The target, a fungal-type protein kinase domain-containing protein from Hypholoma sublateritium (possibly only one domain of it), has this sequence: MVQLIGYRFNGPNLCRLAKGMVGQDCTVLLAALGLILEEFEERPDGFRIEAIPPPDNDPLAEDVNIIFVIWASSRREPIPFKKVRRLPRMQEAKDFLRDKGFPEIDQWRLIRTYLD
The starting binder, a minibinder of 65 residues, has this sequence: MRLGNLTIIAVDAKDFSEKDVARIAAEAAREHSAENGGAPFNSEYAVVPMKKGTSKWFIGVRREQ

In silico complex, binder last:
Amino acid sequence: MVQLIGYRFNGPNLCRLAKGMVGQDCTVLLAALGLILEEFEERPDGFRIEAIPPPDNDPLAEDVNIIFVIWASSRREPIPFKKVRRLPRMQEAKDFLRDKGFPEIDQWRLIRTYLD
Amino acid sequence: MRLGNLTIIAVDAKDFSEKDVARIAAEAAREHSAENGGAPFNSEYAVVPMKKGTSKWFIGVRREQ
Repeated sequence: MVQLIGYRFNGPNLCRLAKGMVGQDCTVLLAALGLILEEFEERPDGFRIEAIPPPDNDPLAEDVNIIFVIWASSRREPIPFKKVRRLPRMQEAKDFLRDKGFPEIDQWRLIRTYLD
Repeated sequence: MRLGNLTIIAVDAKDFSEKDVARIAAEAAREHSAENGGAPFNSEYAVVPMKKGTSKWFIGVRREQ
């Protein structure tokens, strides 16, 4: 059981992220995921993405659901979002995403999810 | 590289044609199936044009539903 806190990305936003990271259009989701994962795996300070279940209000959604992970823990007790927002990693994530084409990132909400 | 049920394999286009990539993708699905009791697996691939006219390929493999 792993608690994850971060930002939720759908398919279109994953393609937008990949475009920001490589500097050219990327409209195929498989390619976007490959580029993102490869880039993050090449760097010791790279970010982590994980597949997550679809949201409860749309359980039949076939859209890709990804969490861009800022904080992870093996403990089930939820960490307050206020504490996560104070982490140096939080600022690093926001700076990265702003630089890669998400200037609106300050308006995004954190999500909490649990994976096996 | 793994993401949920999806396995992604990066292939350097310098060494491979699209025909080669299609073959490798099909072989990967068969290998995953054999490793999993004959369960059916699907594969797909995508190309990304890279700087200086080279291309990078990605193969995705996952279990059929």

Problem: What does the binding site look like, and how does the starting binder sit on it?

Solution: The target offers a greasy helical surface, with Leu30, Ala31, Leu33, Gly34, Leu35 and Leu37 at its center and the acidic Glu38 and Glu41 toward one end. Beside it lie strand residues Ile49, Glu50, Ala51 and Ile66, and a loop running from Pro55 to Leu60. The starting binder covers this surface mostly with its strands. Binder Met1 rests against target Leu37, Glu38 and Glu41, and binder Leu3 against Leu33, Ile49, Glu50, Ala51 and Ile66. Binder Ile8 meets Leu30, Leu33 and Gly34. Binder Glu44 and Ala46 both touch Leu30, while Val48 covers Ala31 and Leu35. The backbone of binder Pro49 hydrogen-bonds to target Gln24, Lys56 forms a salt bridge with Glu38, and Phe58 lies on Gly34 and Leu35.

No one has measured any of this: the structures and every binding effect described here are computational predictions. In each round, substitutions are tried on the template, meaning the best design so far, and they are kept only if the result is predicted to be better.

Problem: Would Met50→Arg together with Arg62→Trp make the binder better?

Solution: Probably, yes: the predicted gain is plain, and both substitutions enter the template. Position 62, on the fourth strand, has no steady target contact as arginine; as tryptophan it lies against target Pro59 and Leu60. A broad aromatic ring suits a proline and a leucine, which may be part of the gain. Position 50, in a loop, only grazes the target before and after, moving from Gln24 to Leu35. Elsewhere, binder Leu6 now reaches Pro59, Glu44 reaches Leu60 and Phe58 reaches Leu30. The two changes arrive together, so neither can claim the credit alone.

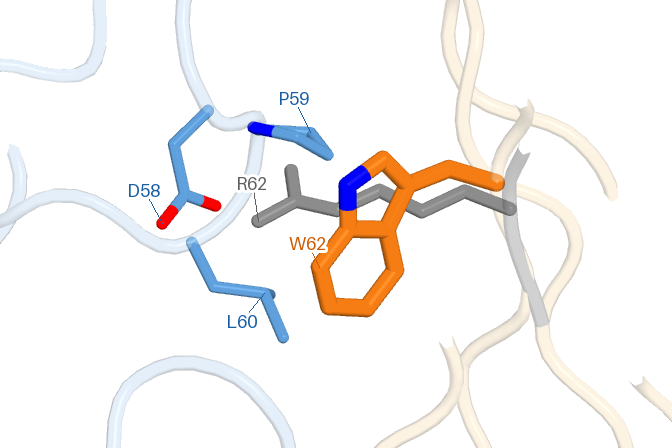
Close-up of Arg62→Trp, with the old side chain in gray, the new one in orange and target residues Asp58, Pro59 and Leu60 in blue. Only one of the repeated predictions is pictured each time, with dashes for its possible hydrogen bonds; the text goes by what most predictions agree on, which may be fewer bonds.

Problem: Tell me whether Ile8→Lys with Gln65→His affects how the binder binds the target.

Solution: It seems to: binding is predicted to weaken by a large margin, so the template stays as it is. Binder Ile8, on the second strand, sits against target Leu30, Leu33 and Gly34, while Gln65, in a loop near the chain's end, makes only a glancing contact with Asp56. With both substitutions, the model no longer places the binder reliably. Lysine brings a positive charge to a greasy patch, a likely source of trouble, although the histidine's share cannot be separated.

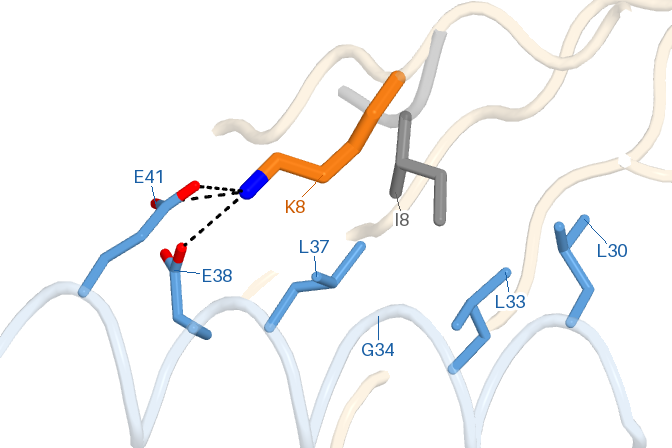
Close-up of Ile8→Lys, with target residues Leu30, Leu33, Gly34, Leu37, Glu38 and Glu41 drawn.

Problem: Would Glu44→Gln and Ala46→Thr hurt how this binder sticks to the target?

Solution: No, the pair should help, actually: the predicted improvement is plain, and both substitutions join the template. The two positions are neighbors on the third strand. Binder residue 44 keeps its contacts with target Leu30 and Leu60 but sheds a negative charge, which plausibly suits those greasy partners better. Residue 46 holds on to Leu30 and Ala31 and adds Val28. Binder Gln65 also settles against Asn57, while Lys56 keeps its salt bridge with Glu38 but lies less closely against it. Which substitution matters more remains open.

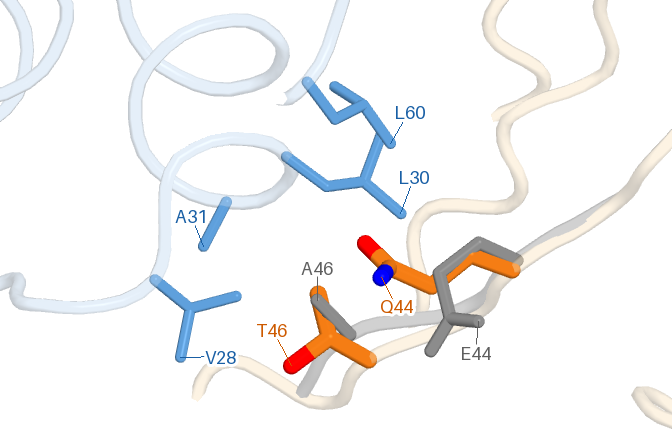
Close-up of Ala46→Thr and Glu44→Gln, with target residues Val28, Leu30, Ala31 and Leu60 drawn.

Problem: We are trying to decide which designs to keep, so may I ask whether the Thr54→Ser, Gln65→Asn variant of the binder should bind the target worse than the template?

Solution: Yes, it is predicted to be much worse than the template, which is left unchanged. Binder residue 54, in a loop, has no steady contact with the target as either threonine or serine. Residue 65 loses its contact with target Asn57 when glutamine becomes the shorter asparagine. That one lost contact at the edge seems a thin explanation for so large a drop, and the contacts offer no other.

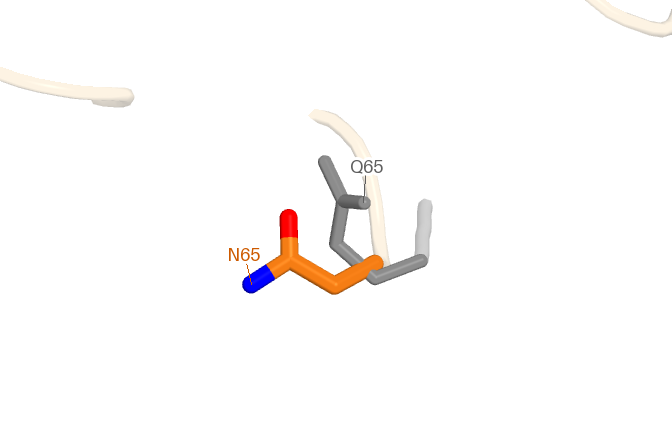
Close-up of Gln65→Asn, with the old binder laid onto the new pose and no target residue close enough to be drawn.

Problem: Would Phe16→His plus Ala26→Asp make the binder better?

Solution: Probably not; predicted binding looks unchanged, and the template stays. Binder residue 16 is in a loop and residue 26 is in the first helix, and neither has a steady target contact before or after. Substitutions away from the interface can still matter through folding, but no such effect shows in this prediction.

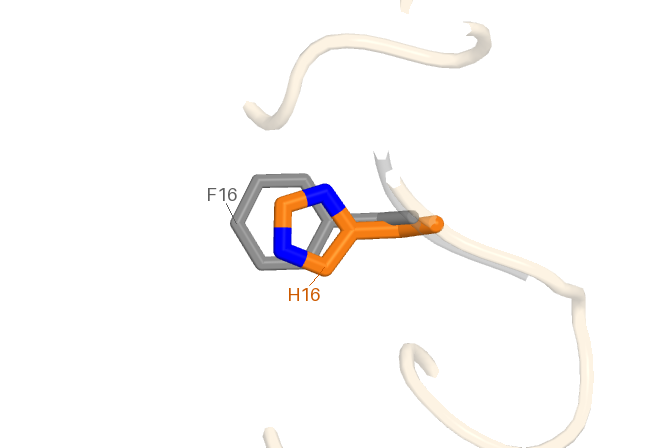
Close-up of Phe16→His, with no target residue close enough to be drawn.

Problem: Tell me whether Phe58→Leu with Ile59→Phe affects how the binder binds the target.

Solution: It seems to: binding is predicted to weaken greatly, and the template is kept. On the fourth strand, binder Phe58 covers target Leu30, Gly34, Leu35 and Glu38, whereas its neighbor Ile59 only brushes Leu30. After the swap, the model cannot settle on a dependable placement. Leucine is greasy but smaller than phenylalanine and lacks its ring, so it may cover the helix less well. Because residue 59 changes too, the blame cannot be assigned.

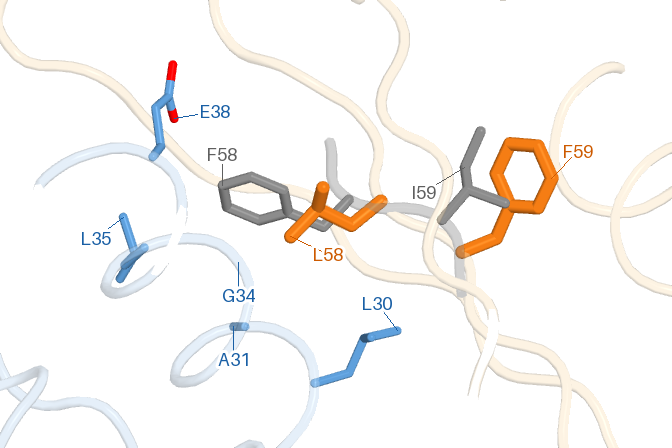
Close-up of Phe58→Leu and Ile59→Phe, with target residues Leu30, Ala31, Gly34, Leu35 and Glu38 drawn.

Problem: Would His32→Phe and Gln65→Asn hurt how this binder sticks to the target?

Solution: No, likely no real effect is the prediction, and the template does not change. Binder residue 32, in the first helix, has no steady target contact in either form. Asn65 gives up target Asn57 but touches Asp56 instead, and its side chain hydrogen-bonds to that residue's backbone. One polar contact seems to stand in for another. The same asparagine accompanies a large predicted loss when paired with Thr54→Ser, which casts suspicion on the serine, though no round tests it alone.

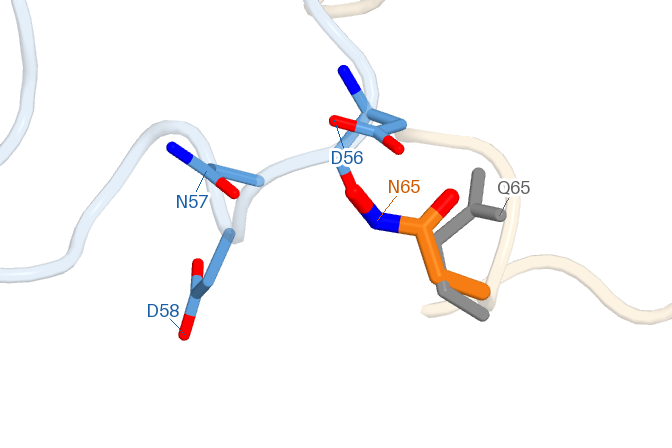
Close-up of Gln65→Asn, with target residues Asp56, Asn57 and Asp58 drawn.

Problem: We are still deciding which designs to keep, so should the Val48→Ile, Phe58→Gln variant bind the target worse than the template?

Solution: Yes, much worse than the template by prediction, so neither substitution is carried forward. Binder residue 48, on the third strand, rests on target Ala31 and Leu35 as valine and as isoleucine alike. Residue 58 changes more: phenylalanine covers Leu30, Gly34, Leu35 and Glu38, but glutamine keeps only Gly34. Replacing a greasy ring with a polar side chain over leucines is a likely cause, although the isoleucine is not cleared by a test of its own.

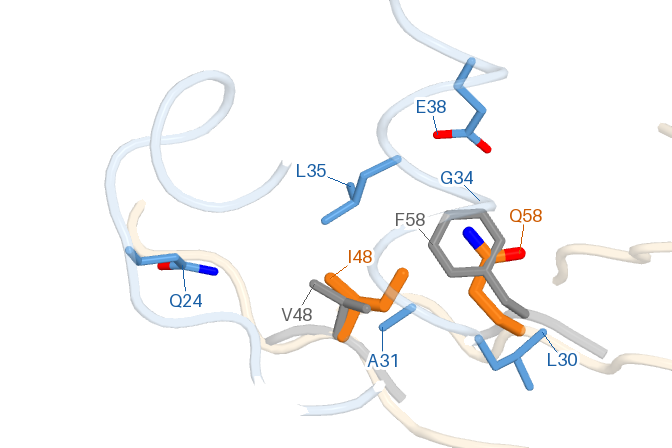
Close-up of Phe58→Gln and Val48→Ile, with target residues Gln24, Leu30, Ala31, Gly34, Leu35 and Glu38 drawn.

Problem: Would Ile8→Leu combined with Lys56→Glu make the binder better?

Solution: Probably not; it looks far worse in the prediction, and the template stands. Binder Leu8 still meets target Leu30 and Leu33 but loses Gly34. At position 56, on the fourth strand, lysine's salt bridge with Glu38 disappears, and the new glutamate has no steady contact. Two negative charges repel, so glutamate is a poor match for Glu38, a probable part of the loss. The whole pose also shifts: binder Leu6 trades Pro59 for Leu30, Val48 picks up Val28 and Leu30, and Gln44 lets go of Leu30 and Leu60.

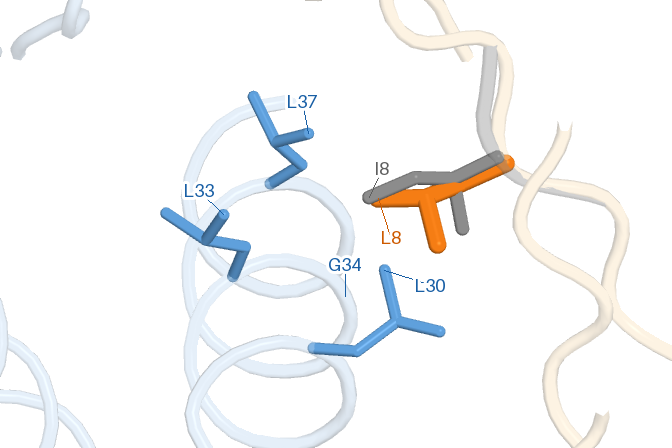
Close-up of Ile8→Leu, with target residues Leu30, Leu33, Gly34 and Leu37 drawn.

Problem: Tell me whether Phe58→Met with Trp62→Phe affects how the binder binds the target.

Solution: It seems to: binding is predicted to weaken by a wide margin, and the template remains. Binder Met58 keeps target Gly34 and Leu35 but gives up Leu30 and Glu38. Phe62 loses the contacts that Trp62 makes with Pro59 and Leu60. Phenylalanine is aromatic too, but smaller than tryptophan, which may leave it short of this loop. Both positions lose coverage at once, so their shares stay mixed.

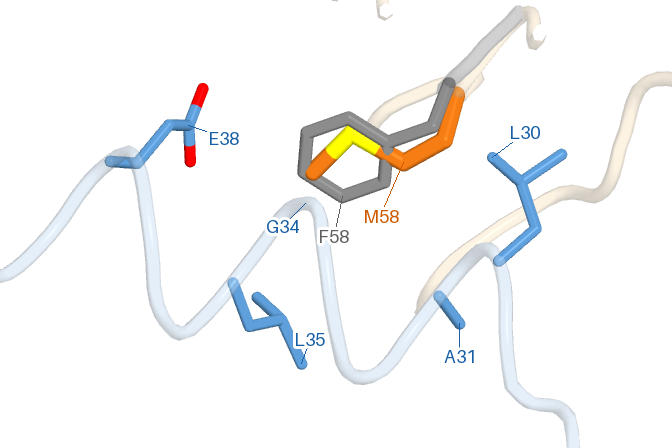
Close-up of Phe58→Met, with target residues Leu30, Ala31, Gly34, Leu35 and Glu38 drawn.

Problem: Would Leu6→Trp and Arg63→Gln hurt how this binder sticks to the target?

Solution: Yes, the pair is predicted to hurt badly, and the template is retained. Binder Leu6, on the second strand, lies against target Pro59; Trp6 loses that contact and only skims Leu30. Arg63, on the fourth strand, has a faint contact with Asn57 that glutamine does not keep. Neighboring contacts go as well: Ile8 with Gly34, Gln44 with Leu60 and Trp62 with Pro59. Tryptophan is much bulkier than leucine and may disturb its surroundings, but Arg63→Gln could also contribute.

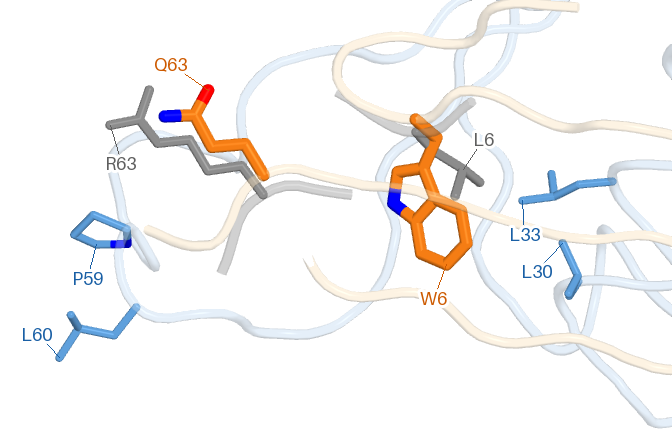
Close-up of Leu6→Trp and Arg63→Gln, with target residues Leu30, Leu33, Pro59 and Leu60 drawn.

Problem: For the same decision about which designs to keep, should the Leu6→Met, Arg63→Leu variant bind the target worse than the template?

Solution: Yes, far worse than the template, according to the prediction, and nothing is carried forward. Binder Met6 exchanges target Pro59 for Leu30, and Leu63 loses the faint touch on Asn57. Around them, Gln44 releases Leu30 and Leu60, and Thr46 releases Val28. New contacts form too, from Val48 to Val28 and Leu30 and from Lys51 to Gln24, yet they do not rescue the prediction. Methionine is as greasy as the site could ask for, so greasiness alone does not appear to be enough here.

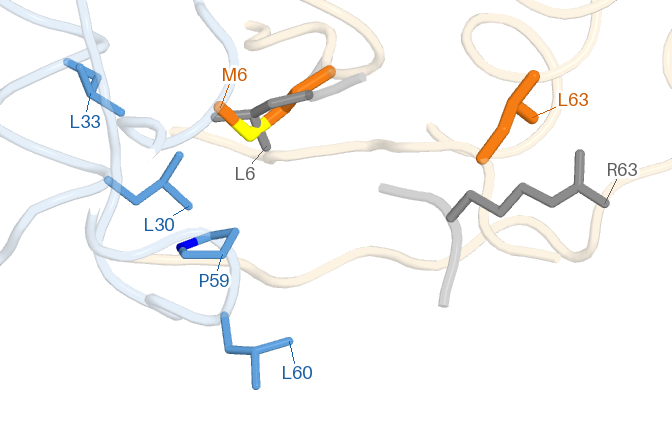
Close-up of Leu6→Met and Arg63→Leu, with target residues Leu30, Leu33, Pro59 and Leu60 drawn.

Problem: Would Ile8→Gln alongside Arg63→Glu make the binder better?

Solution: Probably not; it looks far worse in the prediction, and the template holds. Binder Ile8 normally covers target Leu30, Leu33 and Gly34, and Arg63 grazes Asn57. With glutamine and glutamate in their places, no trustworthy placement emerges. Glutamine is polar where the target is greasy, a plausible reason, while the reversal of charge at position 63 may add to the damage.

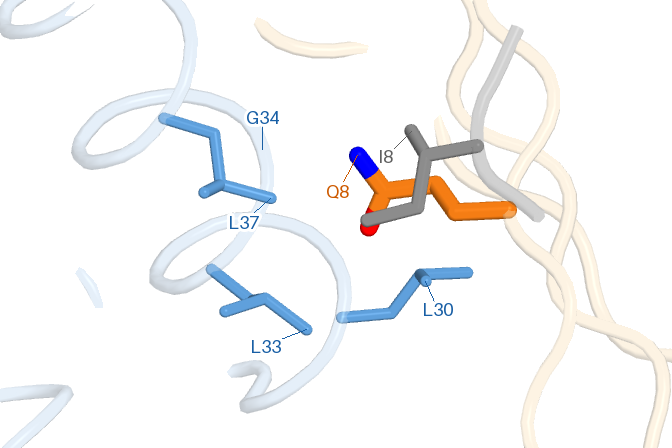
Close-up of Ile8→Gln, with target residues Leu30, Leu33, Gly34 and Leu37 drawn.

Problem: Tell me whether Met1→Tyr with Trp62→Phe affects how the binder binds the target.

Solution: It seems to: predicted binding weakens greatly, so the template is unchanged. Binder Tyr1, at the start of the first strand, keeps target Leu37 and Glu41 but loses Glu38. Phe62 again has no steady contact, leaving Pro59 and Leu60 without their tryptophan. Leu6 also loses Pro59, Ile8 loses Gly34 and Gln44 loses Leu60. Much of the lost contact is around the loop, which points toward position 62 without proving it.

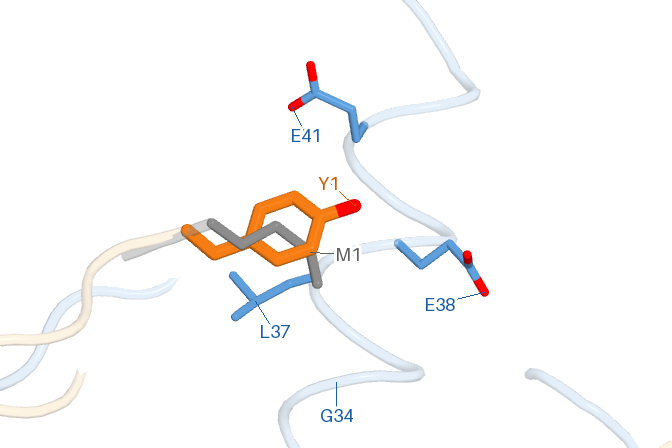
Close-up of Met1→Tyr, with target residues Gly34, Leu37, Glu38 and Glu41 drawn.

Problem: Would Met1→Phe and Gln65→Leu hurt how this binder sticks to the target?

Solution: Yes, the predicted harm is large, and the template stays in place. Yet binder Phe1 still meets target Leu37, Glu38 and Glu41, just as methionine does, and Leu65 still rests on Asn57. The contacts therefore do not explain this result. It is a useful caution: keeping the same neighbors does not guarantee an equally good prediction.

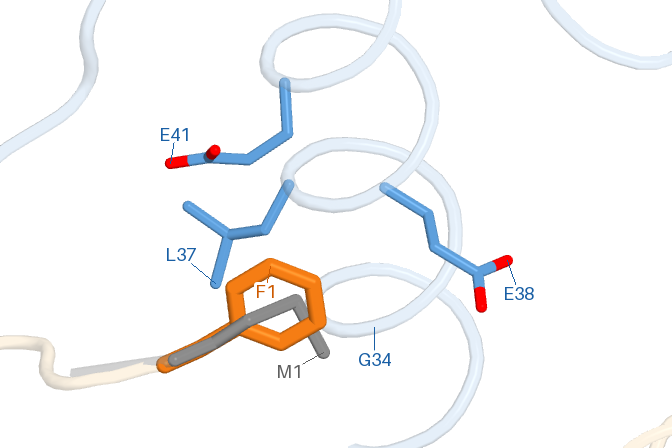
Close-up of Met1→Phe, with target residues Gly34, Leu37, Glu38 and Glu41 drawn.

Problem: As we choose which designs to keep, should the Gln44→Leu, Arg50→Met variant bind the target worse than the template?

Solution: Yes, much worse than the template is the prediction, and both substitutions are dropped. Binder Leu44 keeps target Leu30 but loses Leu60. Arg50 has light contacts with Val22, Gln24 and Leu35, of which Met50 retains only Gln24. Leu6 and Trp62 also come away from Pro59, and Trp62 from Leu60 as well, while Lys56 lies closer to Glu38. The loosened loop contacts may account for some of the loss, but which substitution loosens them is unclear.

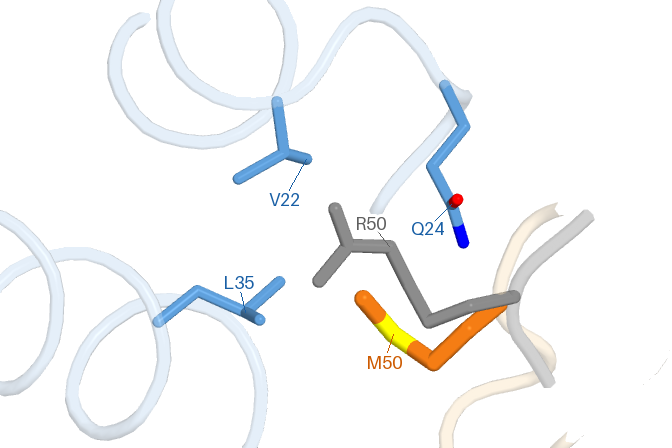
Close-up of Arg50→Met, with target residues Val22, Gln24 and Leu35 drawn.

Problem: Would Met1→Leu together with Thr46→Lys make the binder better?

Solution: Probably not; it looks plainly worse in the prediction, and the template is kept. Binder Leu1 still touches target Leu37 but loses Glu38 and Glu41, perhaps because leucine is shorter than methionine. Lys46 keeps Val28 but gives up Leu30 and Ala31, where a charged side chain is a doubtful match. Both positions lose ground, so the cost cannot be divided between them.

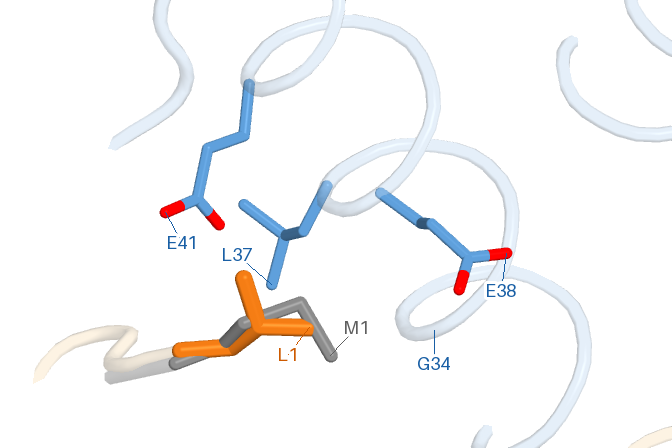
Close-up of Met1→Leu, with target residues Gly34, Leu37, Glu38 and Glu41 drawn.

Problem: Which design is the best overall?

Solution: It is the one carrying Glu44→Gln, Ala46→Thr, Met50→Arg and Arg62→Trp, and it is predicted to bind far better than the starting binder. Its sequence is: MRLGNLTIIAVDAKDFSEKDVARIAAEAAREHSAENGGAPFNSQYTVVPRKKGTSKWFIGVWREQ

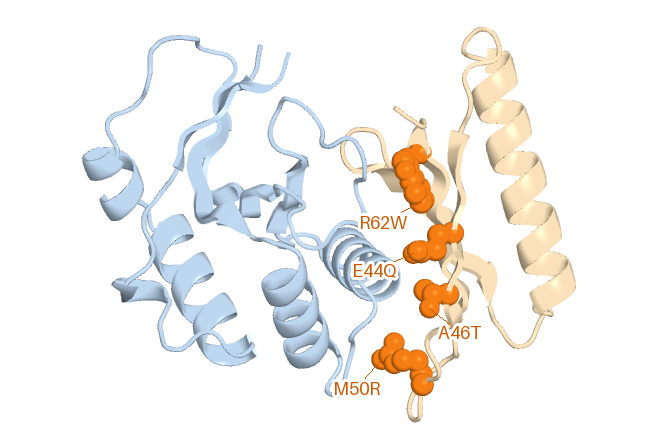
The whole final complex, with the target in pale blue, the binder in pale orange and the side chains that differ from the start as orange spheres.

Problem: What does this target want from a binder?

Solution: The predictions favor a greasy, well-fitted center. Binder Ile8 and Phe58 cover the target's leucine-rich helix, and every replacement tried there, whether greasy or polar, comes with a large predicted loss. Each was tested alongside another substitution, so the advice is to keep isoleucine and phenylalanine, not to treat them as proven essential. Leu3 and Val48 belong to the same greasy surface; Leu3 is never varied, and Val48 only once, in company.

At the loop around Pro59 and Leu60, the predictions favor tryptophan at position 62, with Leu6 and Gln44 beside it. Phenylalanine at 62 loses the loop in both of its rounds. At position 46, a small threonine looks preferable to a charged lysine. Near the acidic end, Lys56 suits Glu38 by charge, and glutamate there is best avoided. Met1 is also worth keeping, though the contacts do not fully show why.

Position 65 looks more forgiving, since asparagine can replace glutamine without a predicted cost in one pairing. Above all, avoid putting charge or polarity against the leucines, and do not assume that a similar greasy side chain will fit equally well.